Biochemist: The target is a DUF1064 domain-containing protein from Pseudomonadota: MAGFSRNSVEGKAASGRLALGRLKTGERNKTEQQYEAMLEDMRIAGDVLWYRFEGVKLRLADNTFYTPDFAVMLATGLMEMHEVKGFWQDDARVKIKVAAELYPFRFIAAVPRKKKDGGGWHVEVFE

The starting nanobody, numbered sequentially along its chain, is: QVQLQESGGGLVQPGGSLRLSCAASGTSISNSVLGWYRQAPGKERELVASIGIEGITKYAESVEGRFTISRDNVKNTLYLQMNSLKPEDTAMYYCRDYYLQSWGQGTQVTVSS

Structural biologist: Every structure and change in binding here is a computed prediction, not a measurement.

Biochemist: The first step is Ser28Thr in the binder's CDR1, where serine has no stable target contact. Is binding up, down or flat?

Structural biologist: Flat, by prediction. Threonine finds no steady partner either, which may explain it, though binder Leu47 loses contact with target Ala45. Ser28 stays.

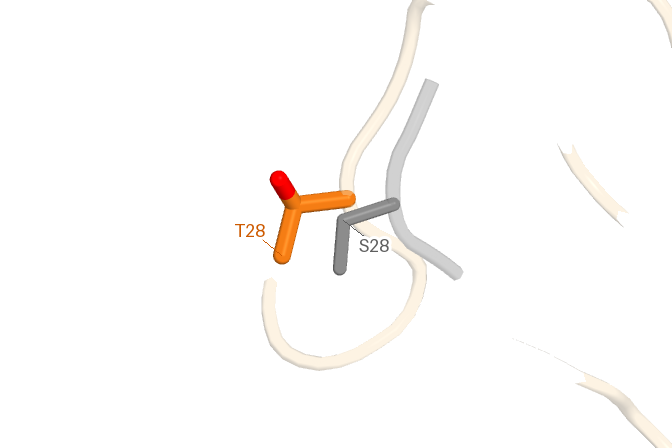
Ser28Thr, with the old side chain gray and the new orange; target residues, blue in close-ups, are too distant to appear here. Throughout, dashed lines are the polar contacts of just the one model drawn; the text counts only contacts that most of the models share.

Biochemist: In CDR2, Ile53 rests against target Arg106. Is Ile53Leu positive, negative or null for affinity?

Structural biologist: Most likely null in the model, so it isn't kept. Leucine can't be placed reliably, but it offers much the same hydrocarbon surface.

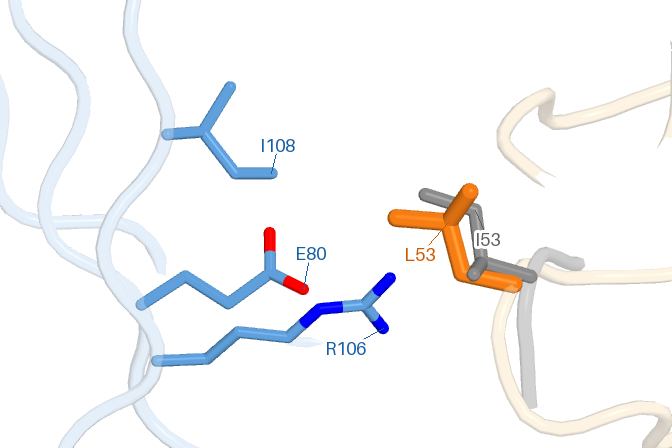
Ile53Leu, with target Glu80, Arg106 and Ile108.

Biochemist: Is Ile53Arg, at that same contact with target Arg106, harmful or helpful?

Structural biologist: Helpful, the prediction suggests, making this the best design so far. Arg53 forms a salt bridge with Glu80 on a target strand, and binder Tyr98 gains contact with target Asp41. The charge pair, which neither isoleucine nor leucine can offer, probably outweighs repulsion from nearby Arg106.

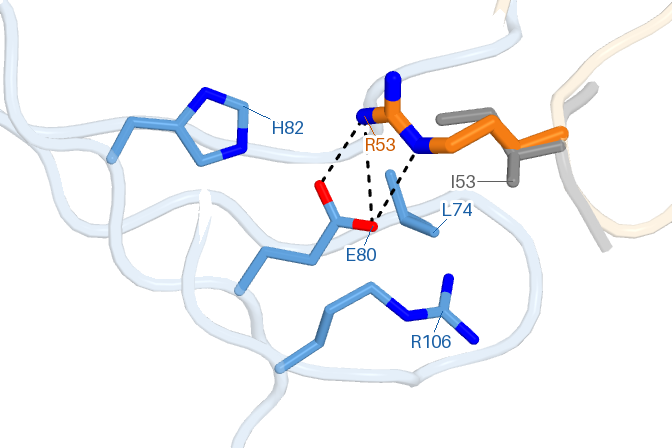
Ile53Arg, with target Leu74, Glu80, His82 and Arg106.

Biochemist: Lys58 in CDR2 lies against target Gly46. What does Lys58Leu do to complex formation?

Structural biologist: It is predicted to be disfavoured, so Lys58 stays. The variant's placement is uncertain; perhaps branched, nonpolar leucine suits that target loop less than flexible lysine does.

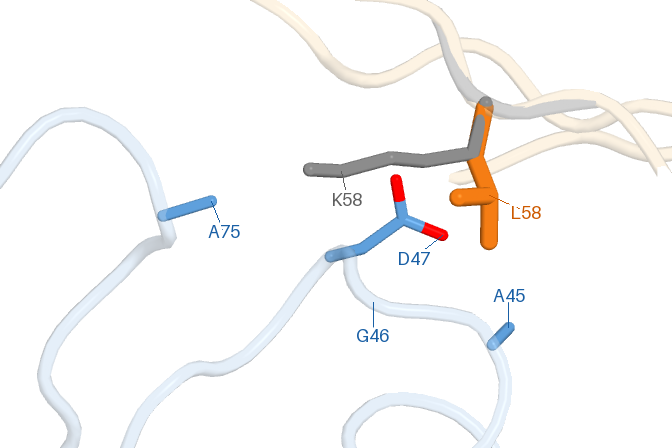
Lys58Leu laid onto the earlier pose, with target Gly46, Asp47 and Ala75.

Biochemist: Glu54 in CDR2 touches target Thr76 and pairs with target Arg106. Which binds more strongly, Glu54Ser or the best design so far?

Structural biologist: The existing design is predicted to, and it stands. No dependable pose emerges, but serine may be too short to engage either partner.

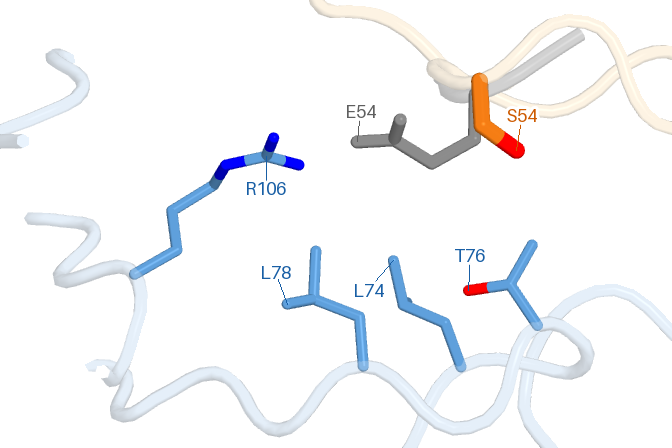
Glu54Ser laid onto the earlier pose, with target Thr76 and Arg106.

Biochemist: Gly52 in CDR2 only grazes target Asp47. Up, down or flat after Gly52Gln?

Structural biologist: Computed binding is flat, so glycine stays. Glutamine reaches target Leu74, and other contacts appear, but binder Val33, Glu54 and Tyr98 each lose one. The gains and losses may cancel.

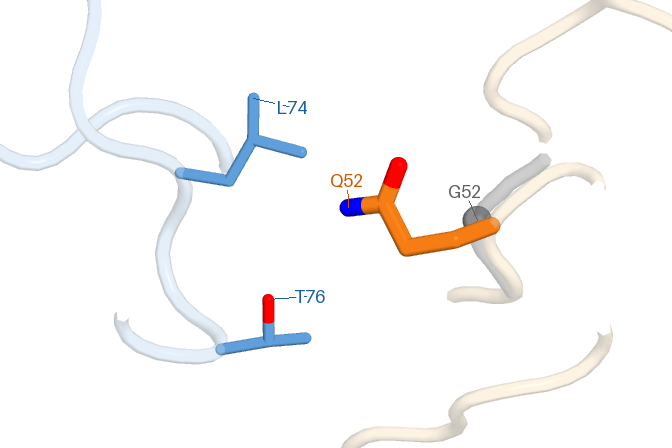
Gly52Gln, the old binder laid onto the new pose, with target Leu74 and Thr76.

Biochemist: Ser102 in CDR3 just brushes target Gly118. How do you rate Ser102Ile for affinity?

Structural biologist: The expected effect is null, and serine remains. Isoleucine makes no lasting contact, so its extra hydrophobic surface probably goes unused.

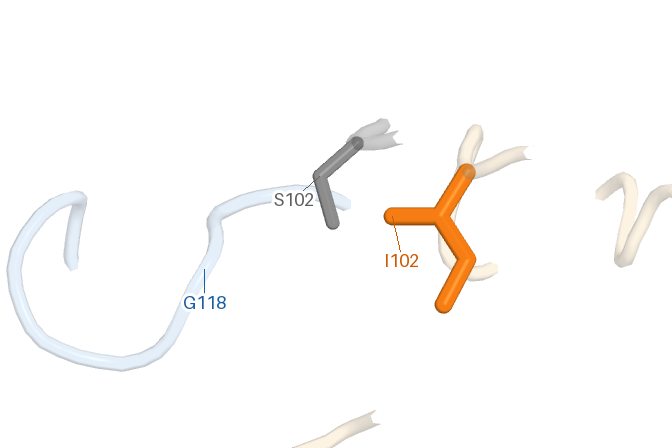
Ser102Ile, with target Gly118.

Biochemist: Tyr98 in CDR3 sits against the target's helical Asp41, Met42 and Ala45. Does Tyr98Pro harm or help?

Structural biologist: It greatly harms predicted binding and is dropped. There is no trustworthy pose, but proline removes the long side chain and constrains the backbone, possibly distorting the loop.

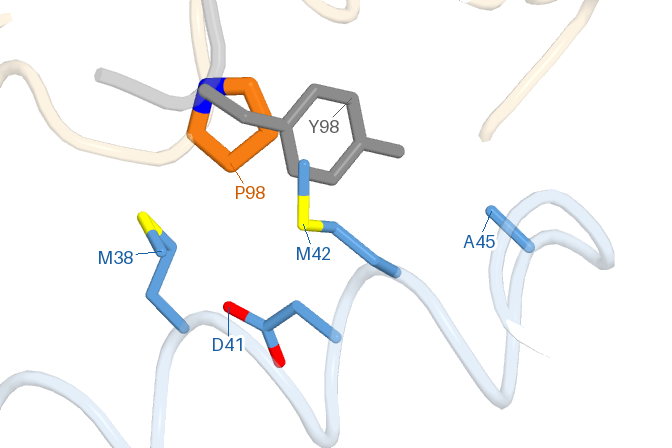
Tyr98Pro laid onto the earlier pose, with target Asp41, Met42 and Ala45.

Biochemist: Ser50 in CDR2 hydrogen-bonds to target Asp47. What do you predict for Ser50Tyr?

Structural biologist: Complex formation is predicted to be disfavoured. Tyrosine still bonds to Asp47 and touches target Ala45, but binder Val33 loses Asp47 and binder Asn31 loses target Val125. The ring may be too bulky here.

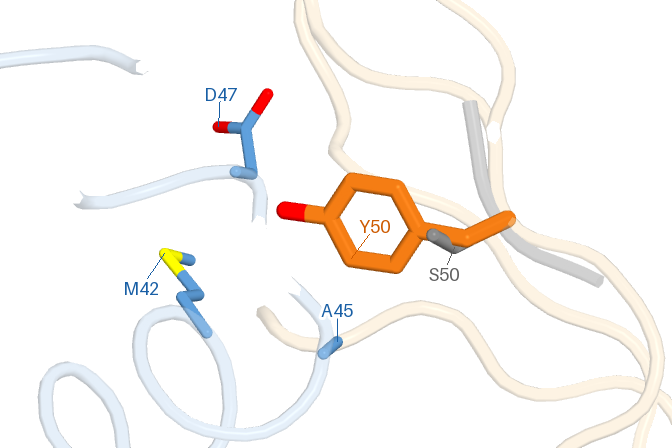
Ser50Tyr, with target Met42, Ala45 and Asp47.

Biochemist: So the binder keeps Ser50 and its bond to target Asp47. How does Ser50Lys rank against that?

Structural biologist: Serine gives the stronger modelled binding and stays. Lysine looks like a natural partner for aspartate, yet yields no reliable pose. Size may matter more than charge at this spot.

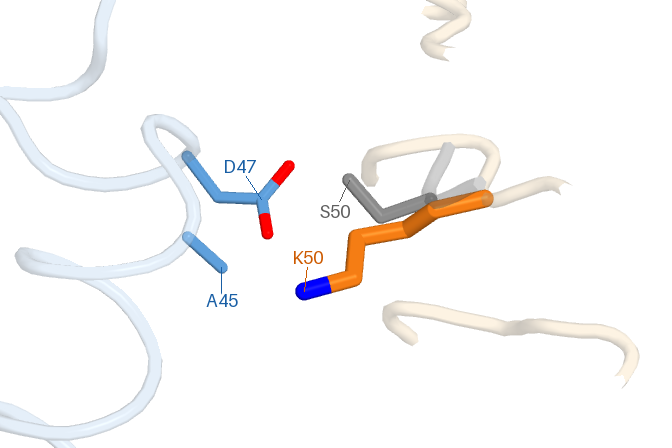
Ser50Lys, with target Ala45 and Asp47.

Biochemist: Tyr98Lys replaces the binder's ring on target Asp41, Met42 and Ala45. Up, down or flat?

Structural biologist: Flat in the prediction, so it isn't adopted. Lysine forms a salt bridge with target Asp47, while binder Arg96 loses its bridge to target Asp41 and binder Leu47 leaves target Ala45. It looks like an even trade.

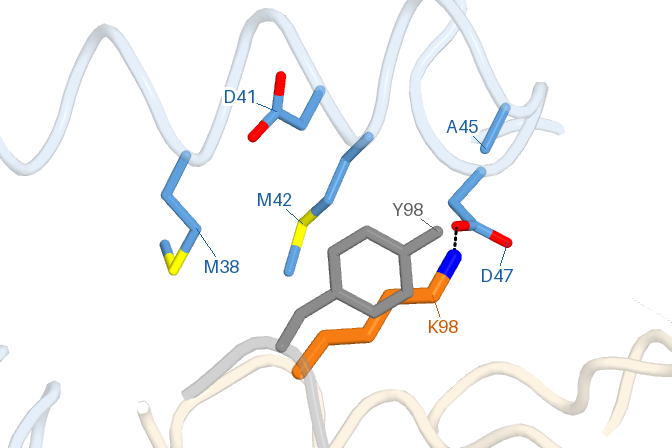
Tyr98Lys, with target Asp41, Met42, Ala45 and Asp47.

Biochemist: Take that CDR3 bridge from Arg96 to target Asp41. Is Arg96Ser positive, negative or null?

Structural biologist: Most likely negative for predicted affinity, so arginine stays. The geometry is unresolved, but serine presumably gives up the charge pair with nothing in return.

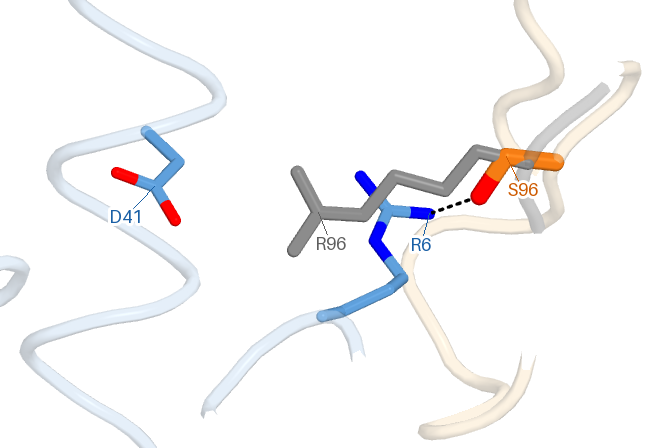
Arg96Ser, with target Arg6 and Asp41.

Biochemist: Leu100 in CDR3 leans on target Arg113. Is Leu100Asp harmful or helpful?

Structural biologist: Harmful, according to the model, so leucine remains. Aspartate does form a salt bridge with Arg113, but the pose shifts: binder Glu54, Tyr98 and Tyr99 lose target Thr76, Asp41 and Met42, respectively. The bridge may not repay that lost packing.

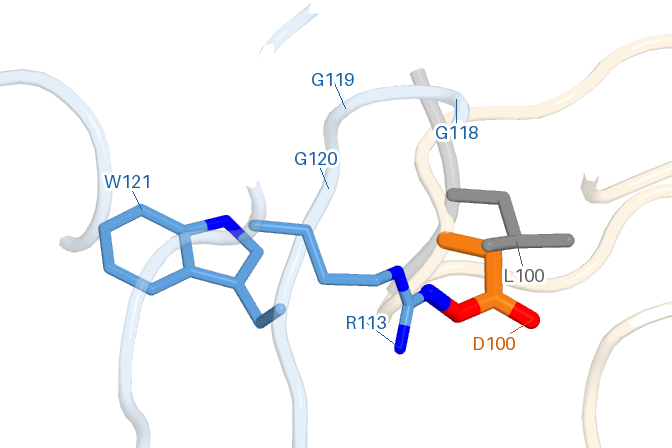
Leu100Asp, with target Arg113, Gly118 and Trp121.

Biochemist: Glu54Asp shortens the binder's acid that meets target Thr76 and Arg106. What happens to complex formation?

Structural biologist: It is predicted to be favoured, and Asp54 is carried forward. It keeps the Arg106 bridge but leaves Thr76 and sits near the like charge of target Glu80. Binder Thr27 gains a hydrogen bond to target Arg113, and binder Tyr99 reaches target Tyr35. A shorter bridge may seat the binder better, though both gains also appear in neutral steps.

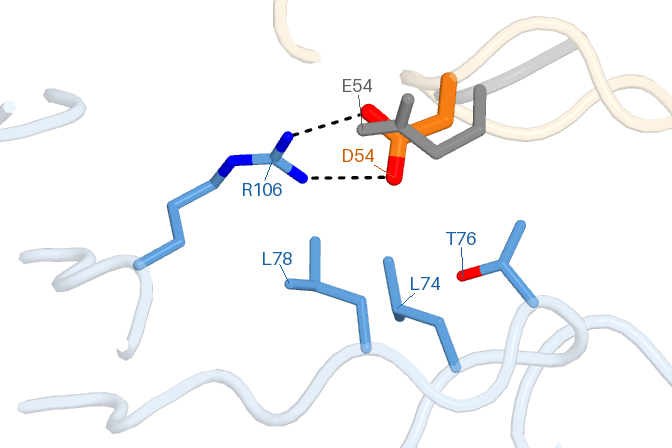
Glu54Asp, with target Thr76, Leu78 and Arg106.

Biochemist: Ser50Gly removes the binder's hydroxyl that bonds to target Asp47. Which is stronger, this or the best design so far?

Structural biologist: The design with serine, by prediction, so it stands. Glycine holds no steady contact, and binder Val2 loses target Asp117. Being small seems insufficient; the hydroxyl probably matters too.

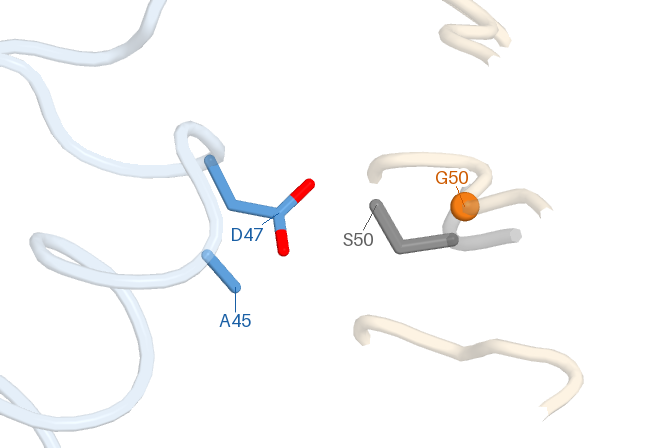
Ser50Gly, with target Ala45 and Asp47.

Biochemist: Binder Tyr98 now contacts target Asp41 and Met42. Is binding up, down or flat after Tyr98Phe?

Structural biologist: Up, as modelled, and Phe98 is kept. The ring holds both contacts and regains target Ala45. Without the hydroxyl, it may fit the nonpolar part of this helix more comfortably.

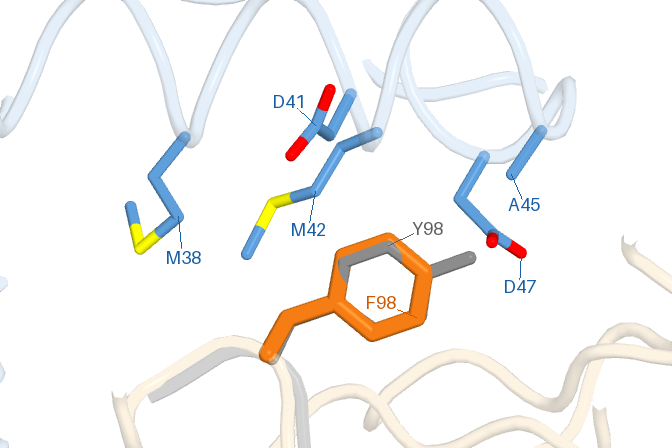
Tyr98Phe, with target Asp41, Met42 and Ala45.

Biochemist: Binder Asp54 pairs with target Arg106. How do you rate Asp54Gln?

Structural biologist: Most likely null for computed affinity, so Asp54 stays. Glutamine trades the bridge for contact with target Thr76. Binder Arg53 gains a bridge to target Asp47 and escapes Arg106's like charge, which may compensate.

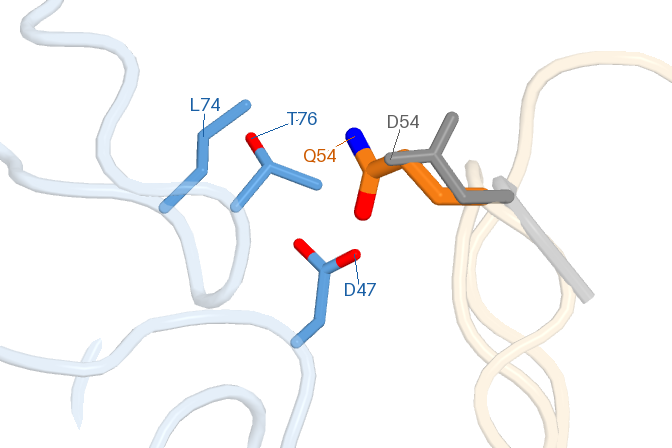
Asp54Gln, the old binder laid onto the new pose, with target Asp47, Leu74 and Thr76.

Biochemist: Gln101 in CDR3 bonds backbone to backbone with target Gly118 and lies along Gly119 and Gly120. Does Gln101Asp harm or help?

Structural biologist: It apparently helps predicted binding, and joins the best design so far. Aspartate keeps the Gly118 bond and Gly119 contact, and hydrogen-bonds to Gly120's backbone. Binder Ser50 also gains a bond to target Ala45's backbone. A short carboxylate plausibly suits the accessible backbone amides of a glycine-rich loop.

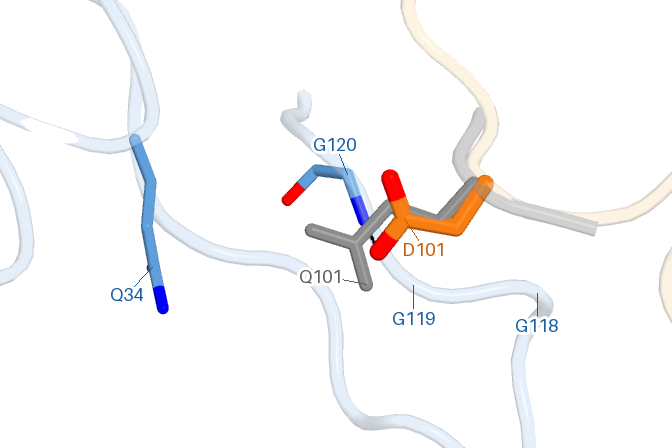
Gln101Asp, with target Gly118, Gly119 and Gly120.

Biochemist: Binder Leu100 still rests on target Arg113. What do you predict for Leu100Phe?

Structural biologist: Complex formation is expected to be disfavoured, so leucine stays. The ring touches target Arg113 and Gly118, but binder Thr27 loses its bond to Arg113 and binder Val2 leaves target Asp117. The added bulk may displace those neighbours.

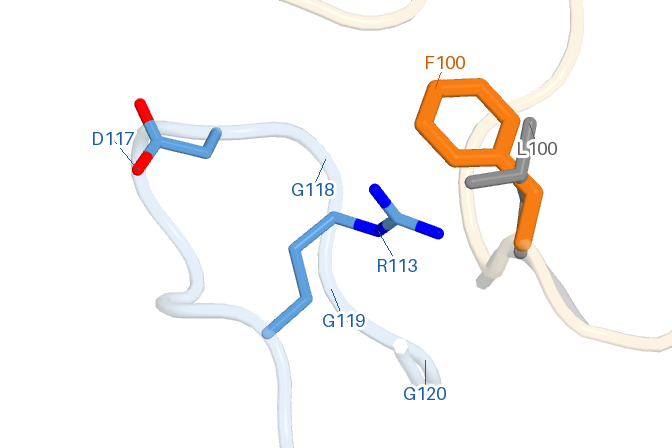
Leu100Phe, with target Arg113, Asp117 and Gly118.

Biochemist: Which design is best overall?

Structural biologist: Ile53Arg+Glu54Asp+Tyr98Phe+Gln101Asp, predicted to bind far better than the start, with a confidently modelled interface: QVQLQESGGGLVQPGGSLRLSCAASGTSISNSVLGWYRQAPGKERELVASIGRDGITKYAESVEGRFTISRDNVKNTLYLQMNSLKPEDTAMYYCRDFYLDSWGQGTQVTVSS

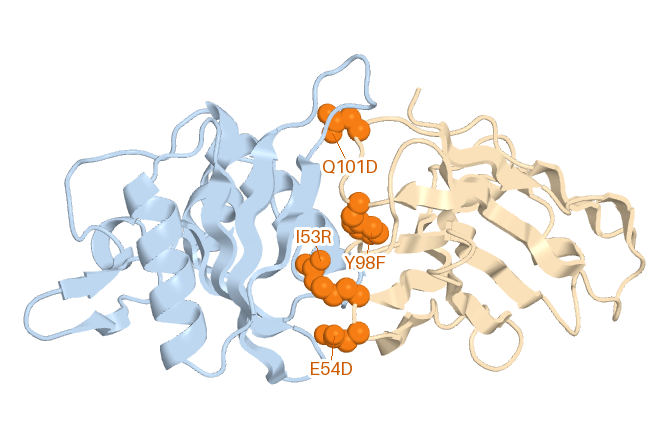
The final complex, with the target pale blue, the binder pale orange and the mutated side chains as orange spheres.

Biochemist: What does this target want from a binder?

Structural biologist: Along the target helix, the predictions favour binder Arg96 paired with target Asp41, and phenylalanine at binder position 98 over target Met42 and Ala45. Binder Tyr99, never varied, covers target Tyr35, Met38, Met42 and Val123 and makes a backbone bond with target Trp121. At the glycine-rich loop, they favour aspartate at binder position 101, with leucine at 100 against target Arg113.

In CDR2, they favour a small hydroxyl at 50, lysine at 58, arginine at 53 facing target Glu80, and aspartate at 54 facing target Arg106, though glutamine there does about as well.

They argue against proline at binder position 98 above all, and against serine at 54 or 96, leucine at 58, large residues or glycine at 50, and aspartate or phenylalanine at 100. A new contact seems worth having only if it outweighs what it disturbs.